# Designing a minibinder against a glutaredoxin family protein

The target is a glutaredoxin family protein from Burkholderiaceae, possibly a single domain of it.

Target sequence: MKRASGAPFVLYGRAWCHLCEDMRAELEPIAARHGLGVEWIDIDEDPLLEARYNERVPVLMLDGVELCQYRLDVRAVNAALDAREPRGR

Starting binder sequence: PSPEALAAFERIFSEEDYRAMLERARRAAREAGIEASDEELERAVLEAFDPYFQINLIRHPELTPEQARKSLRSEAGYFYSQVQNLLLAAR

The predicted pose of the binder on its target:
């Protein structure tokens, strides 16, 4: 709960999910450039999360707002980052 | 689907597995408001498998049939959303 809620990016996924691994790999360098953390959450370890997301993984959140599912949407990520830090690109 | 994808499909999924996939595809179709025939569901599943094979299974030739089945199940949301899209596009 504590550190998980502290990381701005949260990526919901599960084991054996290649889409989840791909989204994570694509996101990490973007997050690193902005000095932001990424928390990986395996939904199968929490019955409430499994019920909420079921088969819909991966899902990417920034500051609690869903940005994309299944494949990384770089435009959505960059737009959300710009809105978060309004000092230019 | 490509001959390679079809051969892989037959190696990975038993007849029982395939029937379960078709039942899941029928549910996905109904969630999109479609009552699809068995033929339409079979076509859509096989069509959705071809790009899945080219992108995911070719990248991971080390997977056993059991592991390949587990991997597809872990990505079922995306796979069956593609089945829905194929069925909708055919309308």
């Amino acid at each position: 709960m504590k550190r998980a809620s502290g990381a701005p990016f949260v990526l919901y996924g599960r084991a054996w999910c290649h889409l989840c691994e791909d989204m994570r790999a694509e996101l990490e360098p973007i997050a690193a450039r902005h000095g932001l953390g990424v928390e990986w959450i395996d939904i199968d370890e929490d019955p409430l999360l499994e019920a909420r997301y079921n088969e819909r993984v991966p899902v990417l959140m920034l500051d609690g707002v869903e940005l994309c599912q299944y494949r990384l949407d770089v435009r959505a990520v960059n737009a959300a980052l710009d809105a978060r830090e309004p000092r230019g690109r | 689907p490509s001959p390679e994808a079809l051969a892989a499909f037959e190696r990975i999924f038993s007849e029982e597995d395939y029937r379960a996939m078709l039942e899941r595809a029928r549910r996905a179709a109904r969630e999109a408001g479609i009552e699809a025939s068995d033929e339409e569901l079979e076509r859509a599943v096989l069509e959705a498998f071809d790009p899945y094979f080219q992108i995911n299974l070719i990248r991971h030739p080390e997977l056993t049939p059991e592991q390949a089945r587990k991997s597809l199940r872990s990505e079922a949301g995306y796979f069956y959303s593609q089945v829905q899209n194929l069925l909708l596009a055919a309308r």

All structures and outcomes here come from computer prediction, and none has been measured in the laboratory.

## The binder's third and fourth helices

The first mutant carries Ser81Arg in the binder's fourth helix and ranks lower than the starting design, which remains the baseline. Serine only grazes the target's Tyr70, whereas the longer arginine rests against it, and binder Tyr78 gains contact with target Arg71. These added contacts do not explain the decline.

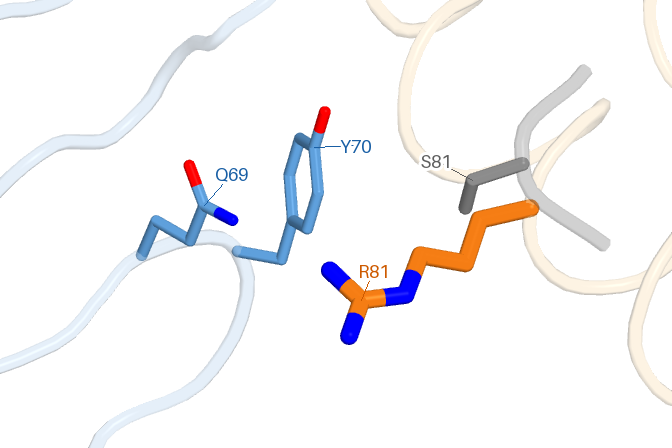
Ser81Arg beside the target's Gln69 and Tyr70, with the old side chain gray, the new one orange and target residues blue. Throughout, dashed lines are the polar contacts of just the one model drawn; the discussion ignores those that don't recur across predictions.

Together, Arg59Ile, Gln67Arg, Glu75Asp and Ala76Leu are predicted to impair binding severely, and the binder cannot be placed reliably. In the baseline, Arg59 forms a salt bridge with the target's Asp22, while Gln67 and Ala76 touch the target's Trp16 and Glu55, respectively. Binder Glu75 hydrogen bonds to the backbone of target His18 and Leu19. Isoleucine cannot form a salt bridge and aspartate may be too short for those bonds, but no single change can be blamed.

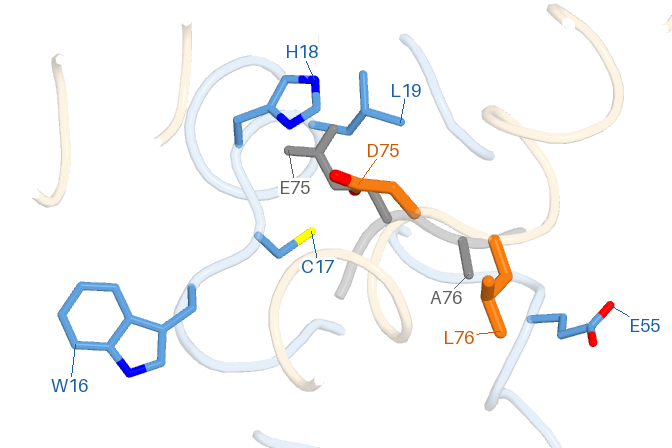
Glu75Asp and Ala76Leu with the target's Trp16, Cys17, His18, Leu19 and Glu55.

Asn56Asp, in the third helix, comes out far behind in the prediction. The asparagine only brushes the target's His18, yet the mutant has no dependable binding position. Since the two side chains are nearly the same shape, the new negative charge is a likely cause.

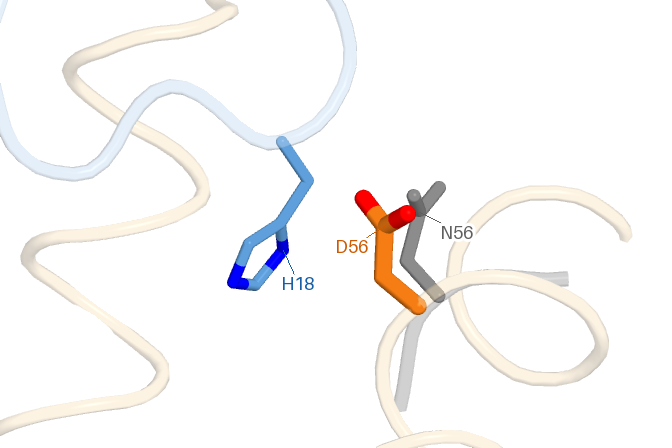
Asn56Asp beside the target's His18, with the mutant laid onto the baseline's pose.

Pro51Arg with Ser74Ala is predicted to improve binding, and this mutant becomes the baseline. Position 51 makes no lasting target contact with either residue. Ala74 sits against the target's Arg14, Trp16 and Cys17 as serine did, but gives up a hydrogen bond to the backbone of target Ala15. Binder Glu75 and Ala76 also lose some packing. The contacts do not account for the gain, which might reflect alanine's preference for helices or the removal of a helical proline.

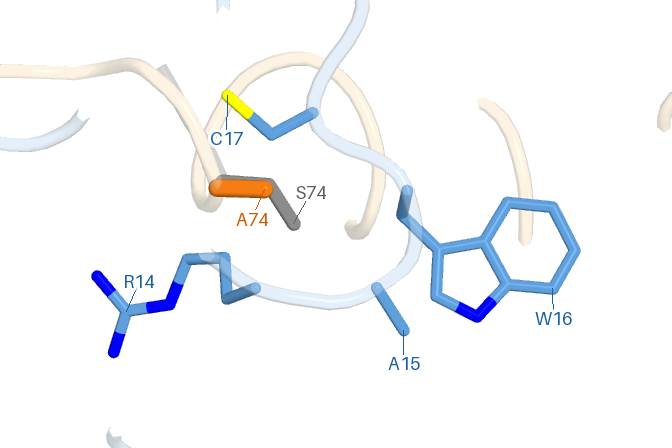
Ser74Ala with the target's Arg14, Ala15, Trp16 and Cys17.

With Asn56Asp, Ala74Ser, Glu75Asn and Gln82Arg, the modelled interface deteriorates sharply and no reliable complex emerges. Binder Asn56, which now lies against the target's His18, takes on the charge that fared badly before. Position 75 loses the carboxylate that bonded to the target backbone. Either could outweigh the restored serine or the change at Gln82, which had no regular contact.

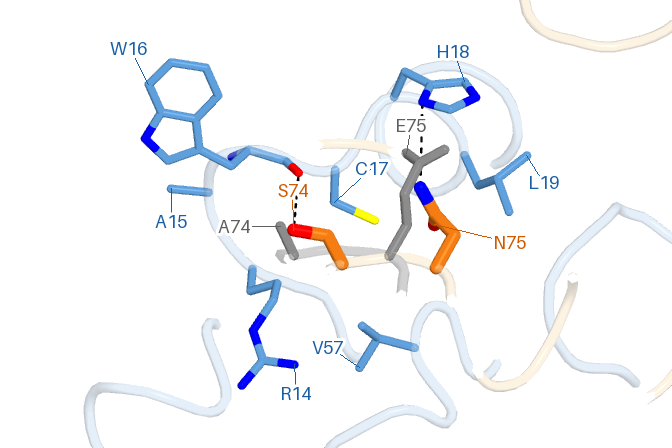
Ala74Ser and Glu75Asn with the target's Arg14 to Leu19 and Val57.

Gly77Lys is predicted to be highly damaging. In the baseline, the glycine's backbone hydrogen bonds to the target's Tyr70, and with lysine the binder's placement becomes uncertain. So close an approach probably leaves no room for a long side chain.

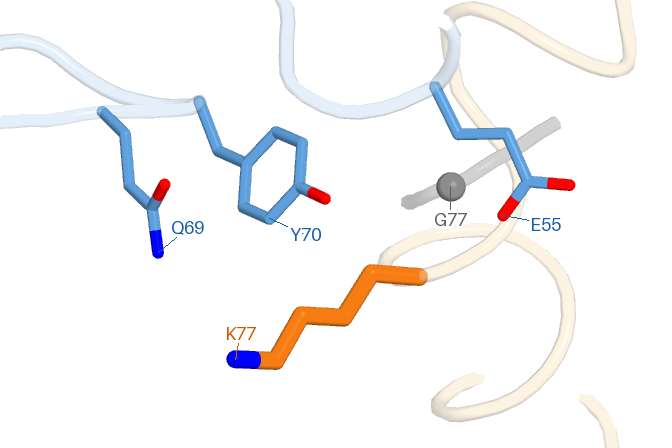
Gly77Lys with the target's Glu55, Gln69 and Tyr70.

Ala74Ser paired with Glu75Gln ranks far lower, again without a trustworthy pose. Glutamine has glutamate's reach but lacks its charge. The target's His18 and Leu19 lie at the start of a helix, where exposed backbone NH groups suit a negative partner. Because serine at 74 worked in the starting design, the lost charge is the likelier cause.

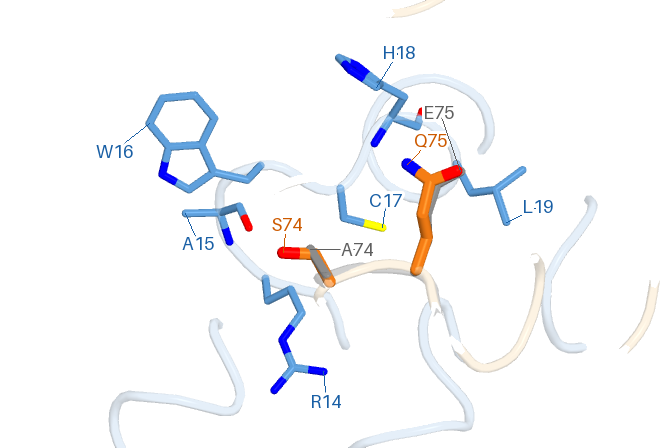
Ala74Ser and Glu75Gln with the target's Arg14 to Leu19, the mutant laid onto the baseline's pose.

## Around the target's Trp16 and His18

Lys70Glu, in the binder's fourth helix, falls far behind in the prediction. Both side chains lie against the target's Trp16, and binder Glu75 even regains contact with target Cys17 and His18, so the contacts offer no explanation. An aromatic ring may simply favor a neighboring positive charge over a negative one.

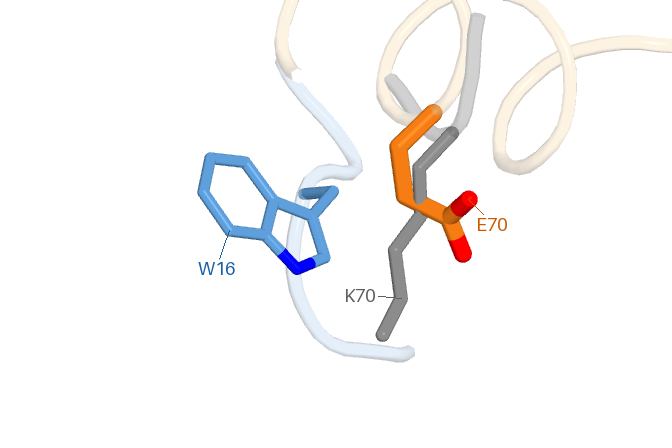
Lys70Glu beside the target's Trp16.

The combination of Asn56Asp, Leu63Pro, Lys70Gln and Ala74Ser ranks lower. Binder Asp56 draws back from the target's His18, and Pro63 loses leucine's faint contact with target Trp16, although Gln70 stays against that ring. Binder Ser74 bonds to the backbone of target Ala15 and Trp16, but binder Ser71 loses its own bond to the latter. New hydrogen bonds in one place need not improve the whole.

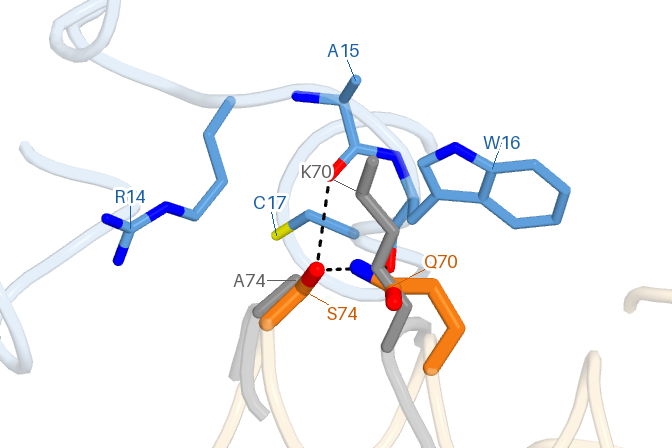
Ala74Ser and Lys70Gln with the target's Arg14, Ala15, Trp16 and Cys17.

Arg51Leu, Asn56Asp, His60Lys and Ala74Ser together are predicted to impair binding greatly. Binder Lys60 hydrogen bonds to the target's His18, which the histidine only skimmed, and binder Ser74 recovers its bond to target Ala15. Position 51 still has no steady partner. Binder Asp56 again loosens its contact with target His18, making it a suspect, though the changes cannot be separated.

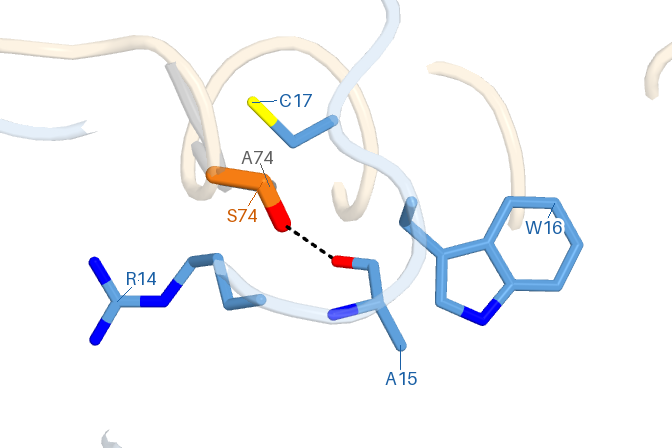
Ala74Ser with the target's Arg14, Ala15, Trp16 and Cys17.

Ala74Val alone makes the modelled interface deteriorate markedly. Valine touches the same target residues as alanine: Arg14, Trp16 and Cys17. With those partners unchanged, one can only infer that its branched side chain crowds the site or suits the helix poorly.

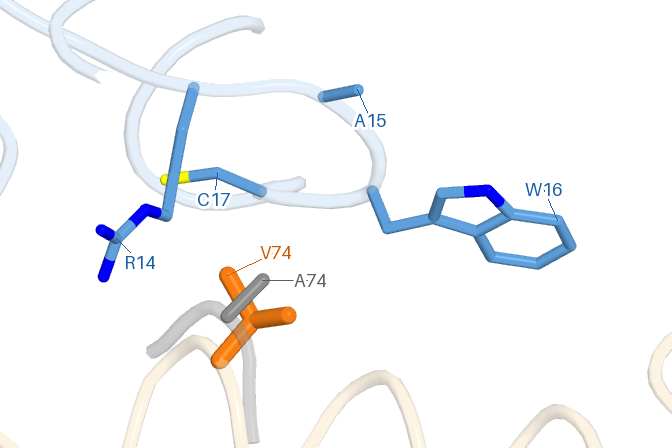
Ala74Val with the target's Arg14, Ala15, Trp16 and Cys17.

Gln67Arg is predicted to be tolerated, ranking about level with the baseline, and is not kept. Arginine lies against the target's Trp16 as glutamine does. Binder Glu75 gains a little packing while binder Asn56 loses some. This change was therefore probably not the main liability in the earlier mutant that contained it.

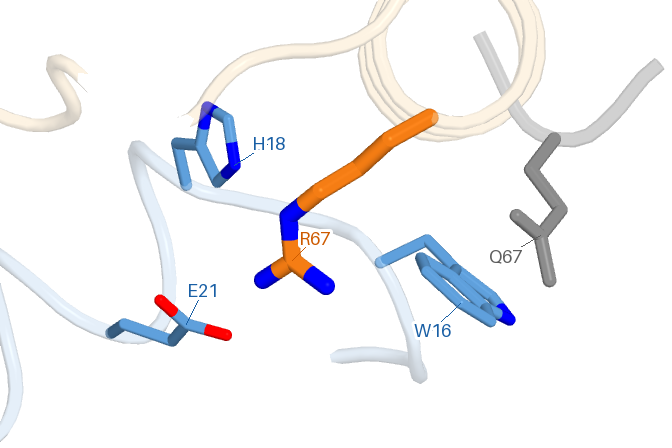
Gln67Arg with the target's Trp16, His18 and Glu21.

Lys70Phe with Ser71Met ranks far lower and yields no convincing complex. In the baseline, Lys70 covers the target's Trp16, and Ser71 hydrogen bonds to that residue's backbone and to target His18. Methionine is bulkier and has no hydroxyl, while phenylalanine removes a positive charge. Either change could be responsible.

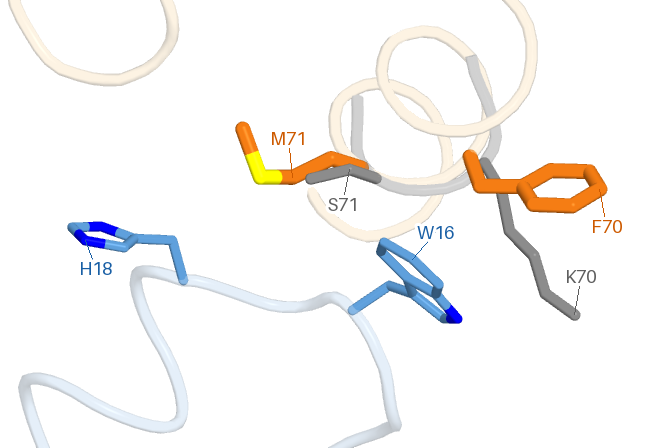
Ser71Met and Lys70Phe with the target's Trp16 and His18.

Ala74Phe is predicted to be severely damaging, leaving the binder without a well-defined position. Alanine nestles against the target's Arg14, Trp16 and Cys17, where a ring probably cannot fit. Taken with the valine result, this suggests a tight size limit.

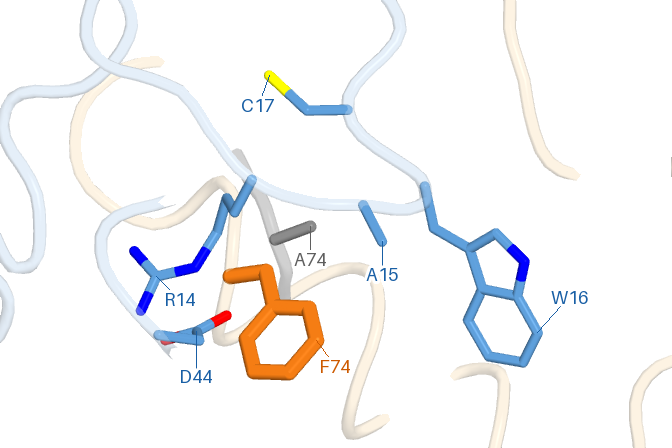
Ala74Phe with the target's Arg14 to Cys17 and Asp44.

## The rim and center of the interface

The mutant with Arg24Lys, Asn56Glu, Ala74Lys and Tyr78Val comes out far behind in the prediction, with no reliable placement. In the baseline, Arg24 forms a salt bridge with the target's Glu55, and Tyr78 spans the target's Leu19, Tyr70 and Arg71, a surface valine could hardly cover. The mutant also puts an acid at 56 and a long side chain at 74, so several causes are plausible.

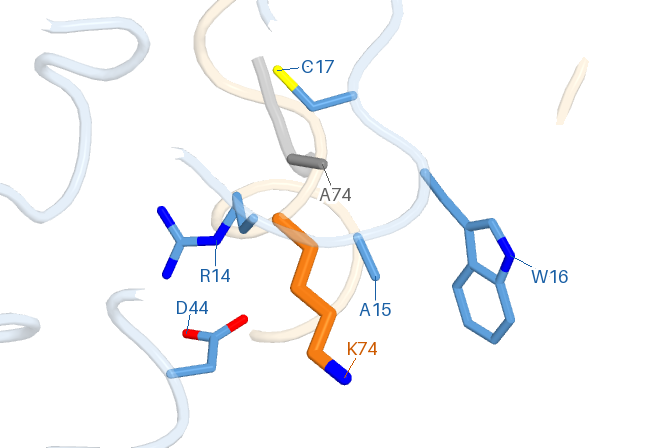
Ala74Lys with the target's Arg14 to Cys17 and Asp44.

Ser81Arg, now on the baseline carrying Arg51 and Ala74, is predicted to be advantageous and is carried forward. Serine lightly touches the target's Tyr70, and arginine extends this to target Gln69. Such faint contacts do not explain the gain. The same change ranked lower in the starting design, so its value appears to depend on the surrounding sequence.

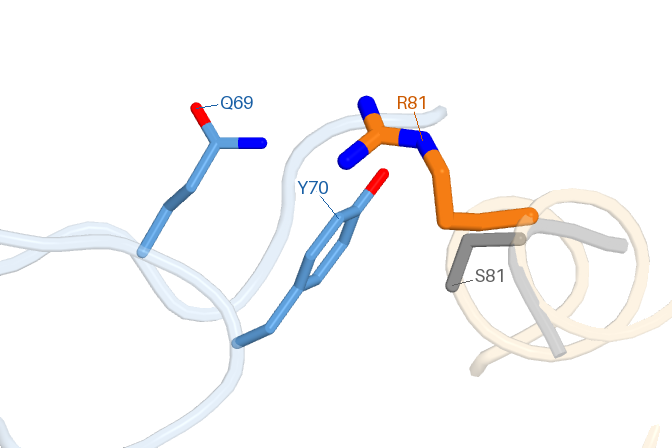
Ser81Arg beside the target's Gln69 and Tyr70.

Adding Glu10Arg, Glu39Ala, Ser71Thr and Asn85Arg gives a mutant that ranks higher and becomes the baseline. Only position 71 is in steady contact with the target. Threonine keeps the hydrogen bond to the backbone of target Trp16 and trades serine's bond to target His18 for packing, perhaps through its extra methyl group. The other three changes make the binder more positive, which could also contribute.

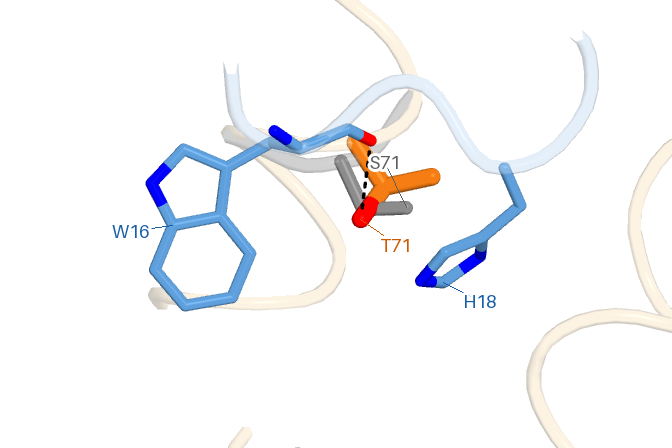
Ser71Thr with the target's Trp16 and His18.

Asn56Asp, Arg59Lys, His60Arg and Glu75Asn in combination are predicted to impair binding. Binder Arg60 gains a hydrogen bond to the target's His18 and salt bridges to target Glu21 and Asp22, but Lys59 loses arginine's bridge. Binder Asp56 gives up its bond to target His18 and sits near target Asp22, supporting the idea of charge repulsion. Binder Asn75 keeps only one of glutamate's two backbone partners, and Thr71 loses its bond to target Trp16.

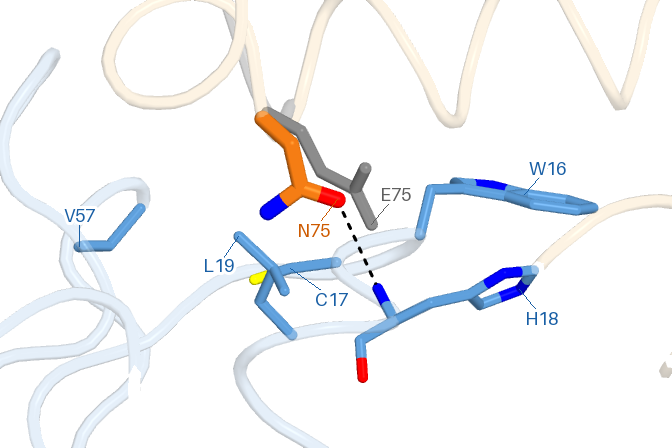
Glu75Asn with the target's Trp16, Cys17, His18, Leu19 and Val57.

Arg59Glu, Thr71Leu, Ala74Ser and Glu75Ala together rank far lower, and no credible pose is found. Binder Glu59 puts a negative charge where arginine paired with the target's Asp22. Leucine and alanine lack the side-chain groups that bonded to the backbone of target Trp16, His18 and Leu19. The decline probably reflects several of these losses.

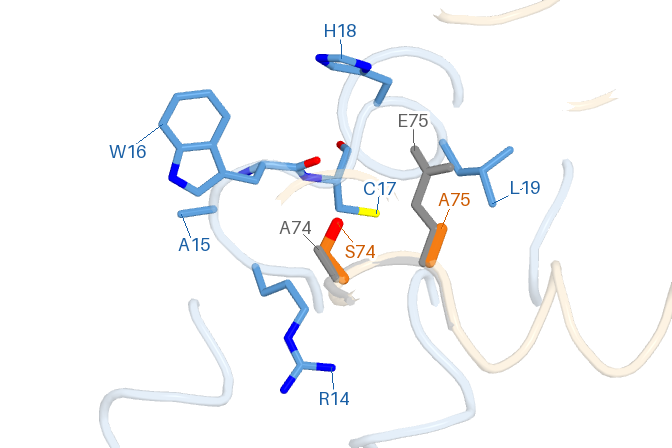
Ala74Ser and Glu75Ala with the target's Arg14 to Leu19, the mutant laid onto the baseline's pose.

## The interface as a whole

The best design carries Glu10Arg, Glu39Ala, Pro51Arg, Ser71Thr, Ser74Ala, Ser81Arg and Asn85Arg. It ranks far above the starting design, and its interface is predicted with confidence.

Final binder sequence: PSPEALAAFRRIFSEEDYRAMLERARRAAREAGIEASDAELERAVLEAFDRYFQINLIRHPELTPEQARKTLRAEAGYFYRQVQRLLLAAR

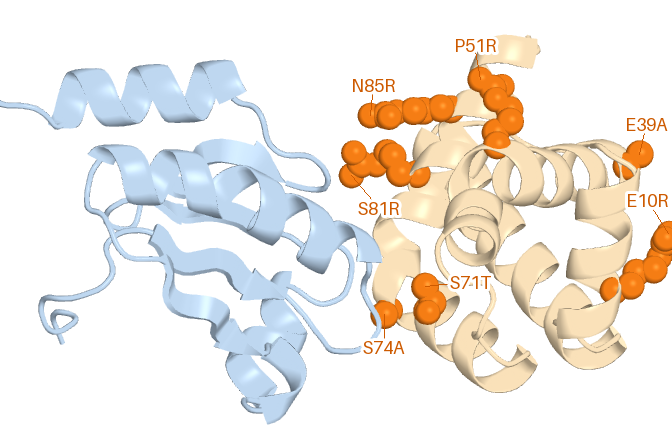
The final complex, with the target pale blue, the binder pale orange and side chains that differ from the start as orange spheres.

The predictions favor a binder whose fourth helix fits closely against the target's Arg14 to Leu19. Position 74 should be small, with alanine in the best design, and glycine should stay at 77. Position 71 suits threonine or serine, whose hydroxyl reaches the backbone of target Trp16. Glutamate is favored at 75 for the backbone of target His18 and Leu19, although its replacements were tested only alongside other changes.

Around this center, the predictions favor lysine at 70 and glutamine or arginine at 67 against target Trp16, and neutral asparagine at 56 against target His18. The best design keeps Arg24 and Arg59 opposite the target's Glu55 and Asp22, and Tyr78 across target Leu19 and Tyr70, though none was varied alone. Arginine at 81 helps only in some sequence contexts. The clearest things to avoid are acids at 56 or 70, bulk at 74 or 77, and trading the bonds to the target's backbone for extra contacts at the rim.